# A nanobody against an RNase III domain-containing protein from Cyanophyceae

Target sequence: MTLEEHLGYFFFDKQLLRQALTTPAYALEQQQQGQTCADQQSYALLGAALFTTVLSELLIRMGYDTQESITEARKPLETEATLAKIAEDIGVSYVMKLDTTAKQNRDPNSALLAATLTALVGAIYFDGGFRETREVIRRLYRAAFPEDL

Starting nanobody, numbered sequentially along the chain: DVQLVESGGGLVQAGGSLRLSCAASGFTISKYPMYWGRQAPGKGREWVSGIFPGFDAAAYASSVKGRFTISRDNAKNTLYLQMNNLKPEDTALYYCVKPSGKKTGGRYYGGRFQYWGQGTQVTVSS

Structure prediction before any mutation:
């Protein structure tokens, strides 16, 4: 199953997908070789806000109705560990563009996995808009939220 | 039909422990997020702890973090709240909740189709 099949989203502009998969260290190696190469970092910033937005919506729809209850319930869903597990489950590690040192490791860095998943969500927003992004996030968390939400 | 039955409450001295149970029927608890709430006399309802399937994810209100532990036993279809180091301010009616996102005729922020237990009383004496 391809990454796009796991996401349930197929990019119109594949350059956005490639950028979301491009780690900062990989981009630096390319730039040191004289290549123009944008990395995932700006997409990850946007993606983090989108995770927070959609997970907050899901909790509100479940009946969480105070700032504390929503905030505290959301936190364990947004940890690096949770995001890294989702990224691993959909095969992000097989398609990430890693620098030379990171390629030699068999076990991907949790922080890098989480950042790449988050960047993918940011890229989906730029390519397909909020509705598509919301549905991708809902799909990524379907084990935690009933489909009738 | 969904039913939730809480038990395990009682009178306990400050510093003591209790374990609350929520026996569920009509659905499989391992597939749904669930939470515990409480209501003290003369106060509004307070969310206490929630558990999400699929990510080993549990969350706690700041007032109970480090003292309470939420868990579930999927074979018994039962949700638990282990309460340690109990304080008089923990005195309340405790109830479990199965959220529902069904929108038929309801408002999304009103929690219209949530299922509630009747609750079990916890009283902590000083």

All structures and effects described here were computed, not measured by experiment.

## The CDR loops and the target's helices

In round 1, if you made Pro33→Leu, Tyr108→Glu and Tyr109→Pro in the starting binder, the first baseline, predicted binding went down sharply. Pro33 in CDR1 had rested on target Met62 and Pro146, whereas the two CDR3 tyrosines had little or no contact. The variant could not be placed reliably. Losing the compact proline may have hurt, but no edit was tested alone.

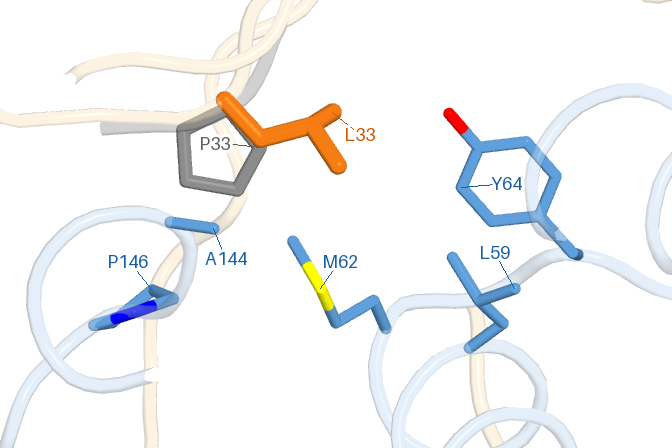
Pro33→Leu near target Met62 and Pro146, with the old side chain gray, the new one orange and target residues blue. The close-ups each come from a single predicted structure, whose polar contacts are dashed; the discussion ignores those that don't recur across predictions.

Round 2 examined Tyr32→Met, Ala59→Val, Tyr108→Val and Gln114→Glu. Predicted binding was greatly diminished, and the binding geometry became uncertain. Binder Ala59 had sat against target Ala73 and Pro76, where a branched side chain might not fit. Tyr32 had touched target Pro146, and Gln114 had hydrogen-bonded to the target's Met62 backbone, which glutamate's charged side chain cannot do.

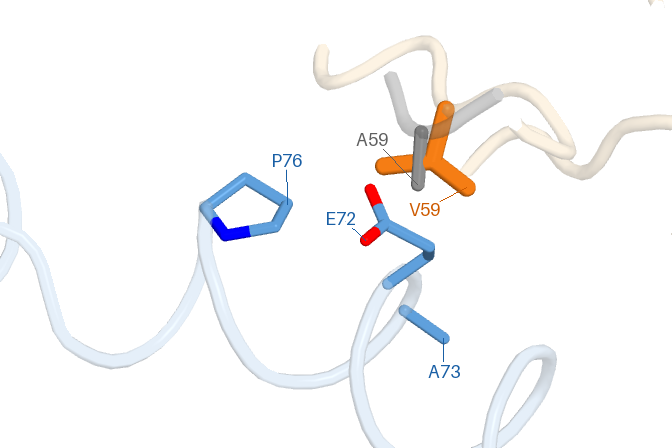
Ala59→Val beside target Glu72, Ala73 and Pro76.

When you put Tyr35→Pro, Phe55→Val, Ala59→Glu and Gly101→Gln into the binder in round 3, predicted affinity fell steeply. No dependable complex emerged. Phe55 in CDR2 had covered target Thr82, Ile86, Tyr141 and Ala144, a patch that valine is probably too short to span. Glutamate also brought charge to a nonpolar contact, and proline could have distorted the strand at position 35.

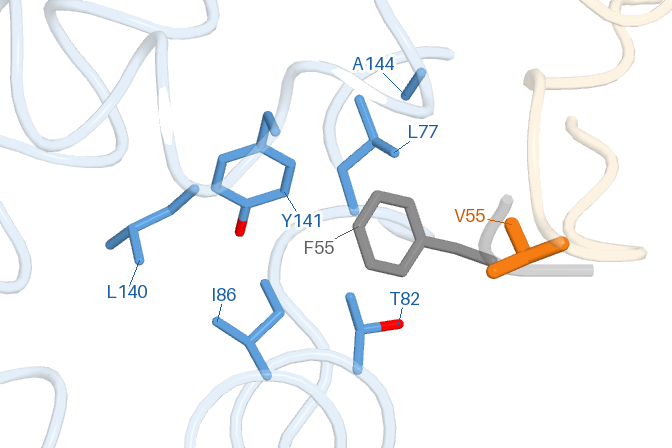
Phe55→Val, laid onto the earlier design's pose, near target Thr82, Ile86, Tyr141 and Ala144.

In round 4, modelled binding with Phe52→Val and Ala57→Gln worsened greatly, leaving no trustworthy arrangement. Phe52 had lain among target Leu59, Met62, Ala73, Leu77, Ala144 and Phe145, and Ala57 against target Pro76. Shrinking the ring plausibly left this hydrophobic pocket underfilled, though the longer, polar glutamine may have contributed.

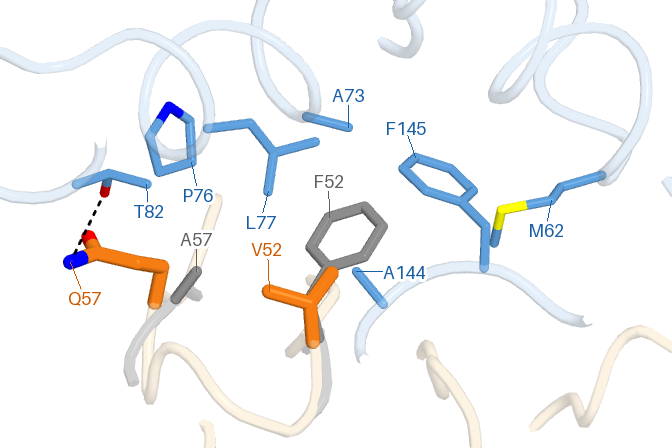
Phe52→Val and Ala57→Gln with target Met62, Ala73, Pro76, Leu77 and Phe145.

The takeaway for Tyr32→Met, Phe55→Ser, Ser100→Asn and Gly101→Asn in round 5 was that predicted binding deteriorated severely. The model could not settle where this variant sat. Binder Ser100 and Gly101 had only grazed the target, so the likelier cause was trading the broad Phe55 ring for a small, polar serine.

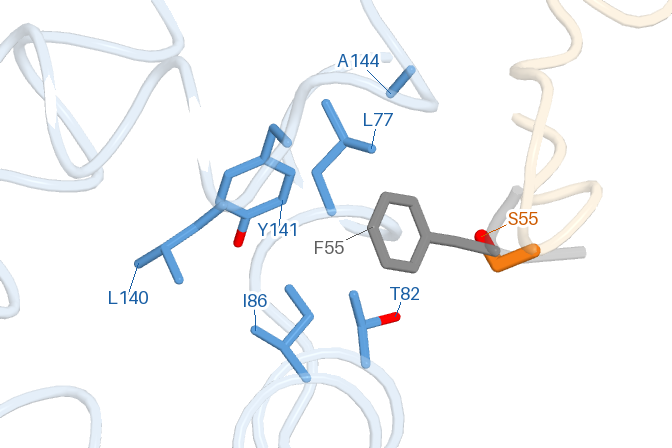
Phe55→Ser facing target Thr82, Ile86, Tyr141 and Ala144.

## CDR2 and its neighbors at the hydrophobic patch

Relative to the baseline, Pro53→Ile and Gly54→Tyr in round 6 made the predicted interaction much weaker, with no reliable placement. Pro53 had leaned on target Ala144, and Gly54 had skimmed target Lys85 and Ala143. Replacing a rigid proline and a tiny glycine with bulky residues may have reshaped or crowded the loop.

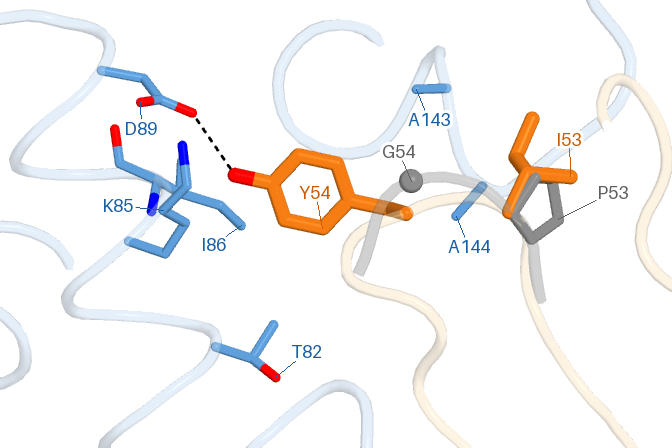
Pro53→Ile and Gly54→Tyr near target Lys85, Ala143 and Ala144.

In round 7, if you made Gly54→Ala, Ala58→Thr and Gln114→Lys, predicted binding went up. Ala54 nestled against target Ala143 and Ala144, suggesting room for a methyl group. Lys114 in CDR3 touched target Gly63 and hydrogen-bonded to its backbone, replacing glutamine's bond to target Met62. Thr58, like the alanine before it, only brushed target Pro76. Although binder Phe52 lost target Ala144 and binder Ala59 lost target Ala73, the three edits together formed the new baseline.

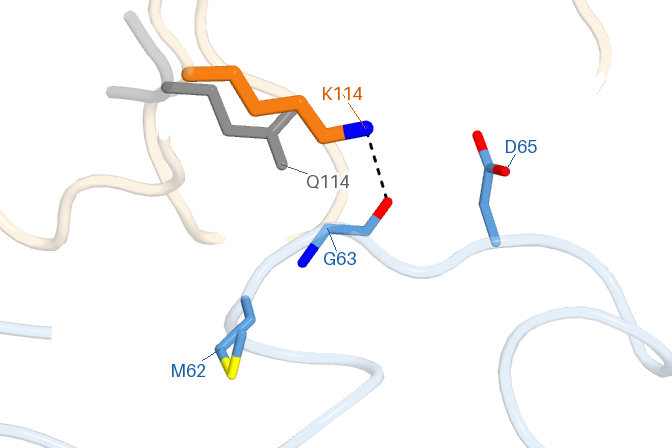
Gln114→Lys beside target Met62, Gly63 and Asp65.

Round 8 examined Tyr35→Thr and Phe55→Trp. Predicted binding was enhanced, and both were carried forward. Trp55 kept phenylalanine's partners and added target Leu77 and Lys85, while Thr35 had less contact with target Tyr64 than tyrosine had. The contacts lost from Phe52 and Ala59 returned, and binder Pro99 shifted from target Met62 to Leu149. The larger ring probably covered the patch better, consistent with the losses that accompanied valine and serine.

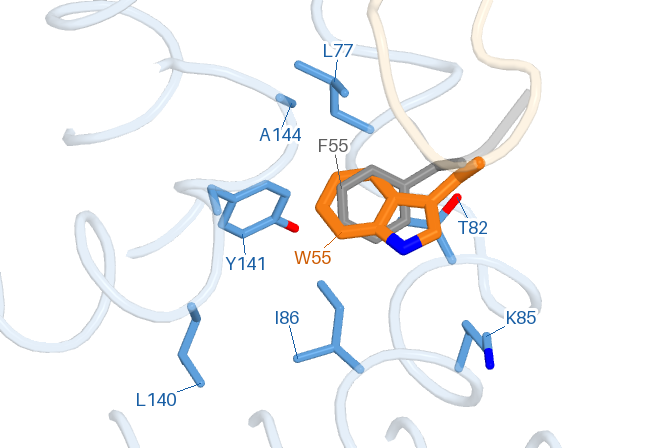
Phe55→Trp among target Leu77, Thr82, Lys85, Ile86, Tyr141 and Ala144.

When you put Phe52→Ile and Gly106→Ala into the binder in round 9, predicted affinity fell. Ile52 kept target Ala144 but no longer reached Leu59, Ala73, Leu77 or Phe145, and binder Trp55 lost target Ala144. Position 106 made no lasting contact either way. A new salt bridge from Lys114 to target Asp65 did not compensate, suggesting that the pocket needed a ring's size and shape as well as hydrophobicity.

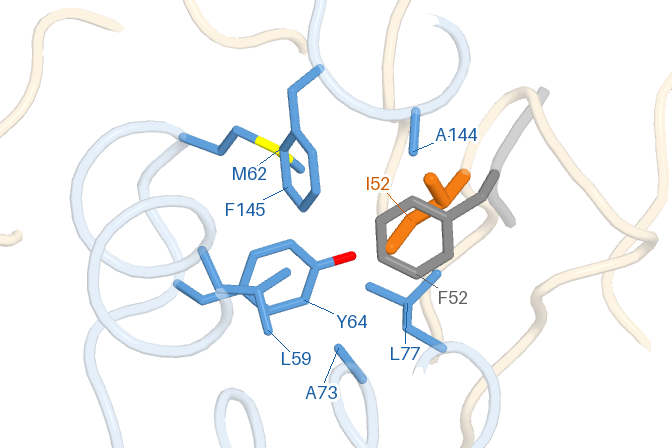
Phe52→Ile near target Leu59, Ala73, Leu77, Ala144 and Phe145.

In round 10, modelled binding with Gly50→Trp, Phe52→Leu, Pro53→Ile and Thr58→Leu worsened greatly. Leu52 retained only target Leu77 and Ala144, while Trp50 reached target Leu59, Tyr64, Ala73 and Leu77 and hydrogen-bonded to Tyr64. Ile53 added target Ala143, and Leu58 remained peripheral. Binder Tyr32 lost target Asp148 and Leu149, which it had contacted in the baseline. The contacts did not explain so large a drop, but a ring at position 50 was apparently no substitute for Phe52 in this combination.

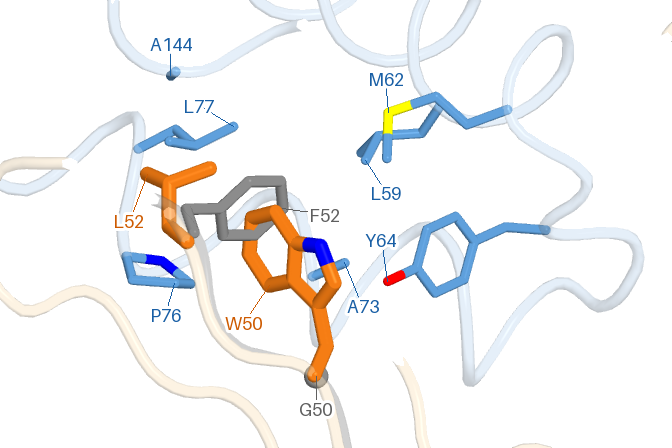
Gly50→Trp and Phe52→Leu with target Leu59, Tyr64, Ala73 and Leu77.

## CDR1, CDR3 and the edges of the patch

The takeaway for Pro53→Asn, Lys102→Ile and Arg107→Lys in round 11 was that predicted binding deteriorated sharply. Ile102, whose predecessor had grazed the target's tail, lay against target Arg61 and Met62 and formed a backbone hydrogen bond with target Pro146. Lys107 made no stable contact. Asn53 swapped proline's packing on target Ala144 for a hydrogen bond to the Ala143 backbone, and binder Phe52 also lost Ala144. A disturbed CDR2 may have outweighed the new CDR3 contacts.

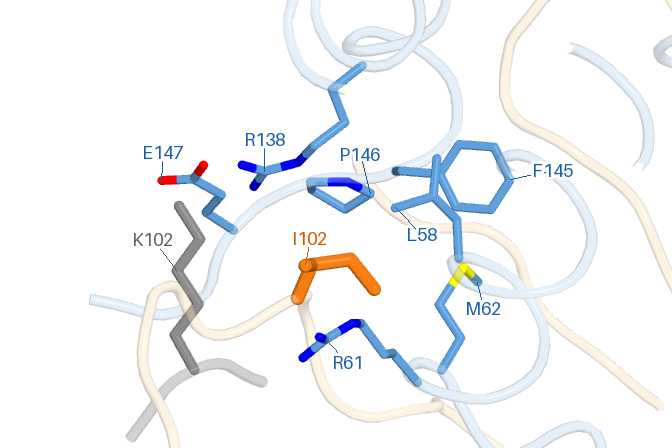
Lys102→Ile near target Arg61, Met62 and Pro146, with the old binder laid onto the new pose.

Relative to the baseline, Tyr32→Ser, Tyr109→Pro, Gly111→Asp and Arg112→Asn in round 12 made the predicted interaction stronger, and all were kept. Ser32 gave up tyrosine's contacts with target Pro146, Asp148 and Leu149, including the hydrogen bond to Asp148. Pro109 brushed target Ile60, Asn112 brushed target Arg61 and Leu149, and Asp111 had no consistent partner. Binder Pro99 returned to target Met62. These contacts did not account for the gain, but Tyr32 was evidently dispensable here, and Pro109, also present in round 1, was tolerated.

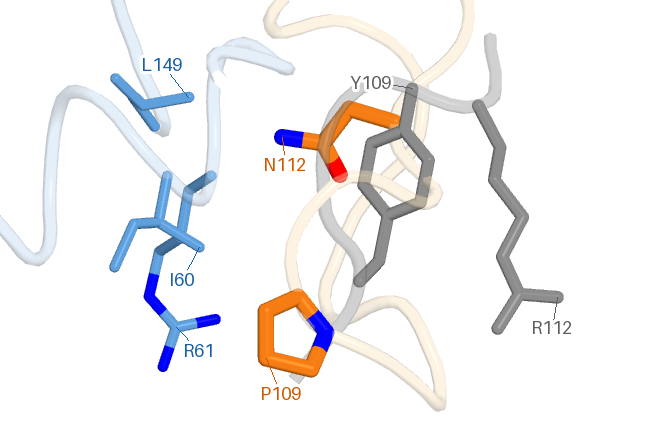
Tyr109→Pro and Arg112→Asn near target Ile60, Arg61 and Leu149, with the old binder laid onto the new pose.

In round 13, if you made Thr35→Lys, Phe52→Tyr and Ala57→Ser, predicted binding went down. Lys35 kept the packing that Thr35 by then had on target Tyr64 and added a hydrogen bond to the target's Met62 backbone. Tyr52 hydrogen-bonded to the backbone of target Ala73 but lost packing on Leu59, Ala73 and Phe145, while Ser57 loosened from target Pro76. The tyrosine hydroxyl probably kept the ring from seating properly.

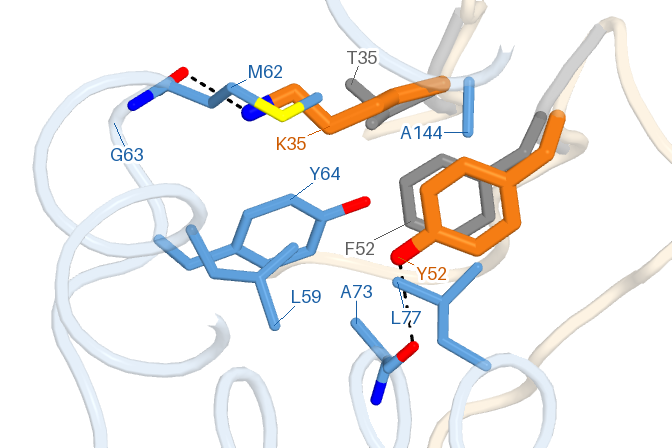
Thr35→Lys and Phe52→Tyr with target Leu59, Met62, Tyr64 and Ala73.

Round 14 examined Pro53→Asp, Pro99→Val, Gly110→Tyr and Asn112→Asp. Predicted binding was heavily diminished, and no convincing complex formed. The prolines had rested on target Ala144 and Met62 respectively, whereas positions 110 and 112 had been marginal. Removing both prolines may have loosened two loops, and Asp53 put a charge at a nonpolar contact.

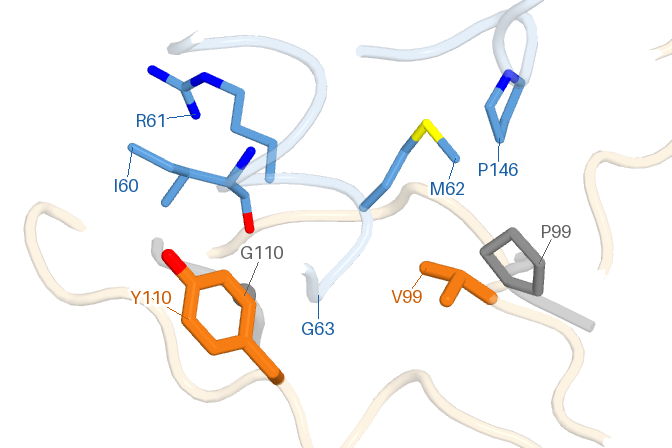
Pro99→Val and Gly110→Tyr near target Arg61, Met62 and Gly63.

When you put Gly50→Lys, Phe52→Tyr, Pro53→Gly and Pro109→Met into the binder in round 15, predicted affinity fell steeply. Tyr52 again exchanged packing for a hydrogen bond to target Ala73, Gly53 only skimmed target Ala144, and Lys50 and Met109 hardly engaged. Binder Pro33, Thr35 and Trp55 lost target Met62, Tyr64 and Leu77 respectively, suggesting a wider loosening.

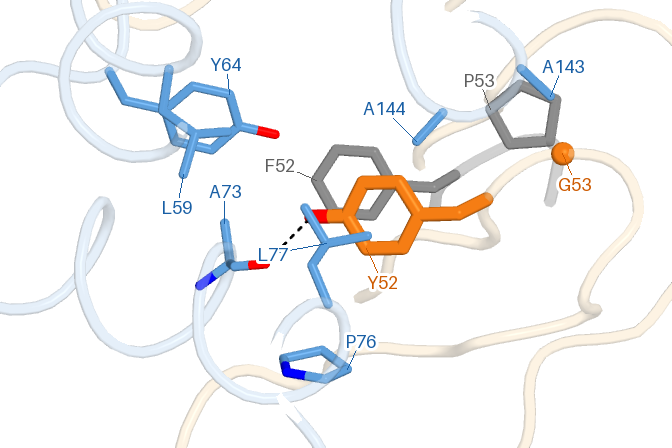
Phe52→Tyr and Pro53→Gly near target Leu59, Ala73, Leu77 and Ala144.

## The whole interface

The round 12 design, combining the edits of rounds 7, 8 and 12, was the best overall. It had a confidently modelled interface and was predicted to bind far better than the start.

Final sequence: DVQLVESGGGLVQAGGSLRLSCAASGFTISKSPMTWGRQAPGKGREWVSGIFPAWDATAYASSVKGRFTISRDNAKNTLYLQMNNLKPEDTALYYCVKPSGKKTGGRYPGDNFKYWGQGTQVTVSS

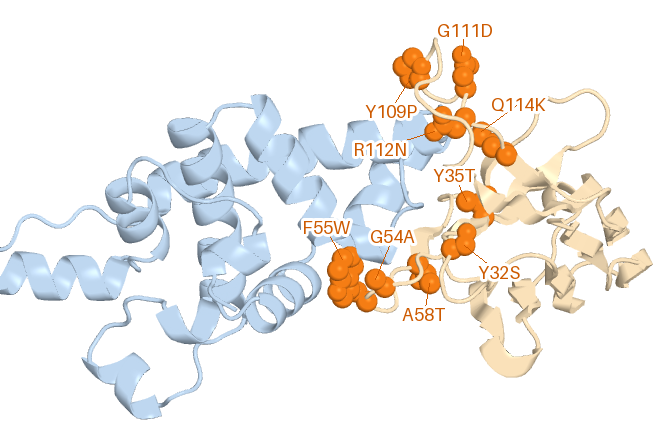
The final complex, with the target pale blue, the binder pale orange and side chains that differ from the start as orange spheres.

The predictions favored a largely hydrophobic interface centered on CDR2: phenylalanine at binder position 52 in the pocket around target Leu59, Leu77 and Phe145, and tryptophan at 55 across target Thr82, Ile86 and Tyr141. Between them, they favored rigid Pro53 and small Ala54 against target Ala144. Support came from binder Pro33 and Pro99 on target Met62, Thr35 on Tyr64, and alanines at 57 and 59 on Pro76 and Ala73. In the framework, binder Trp47 lay against target Tyr64, Ser69 and Glu72, and binder Ser62 hydrogen-bonded to target Glu68.

Since edits always came in groups, these preferences remain inferences. The predictions argued against aliphatic or hydroxyl-bearing replacements for Phe52, small residues at 55, replacing Pro53, and bulky residues at 50 or 54. Above all, they disfavored giving up central packing for an extra hydrogen bond or salt bridge.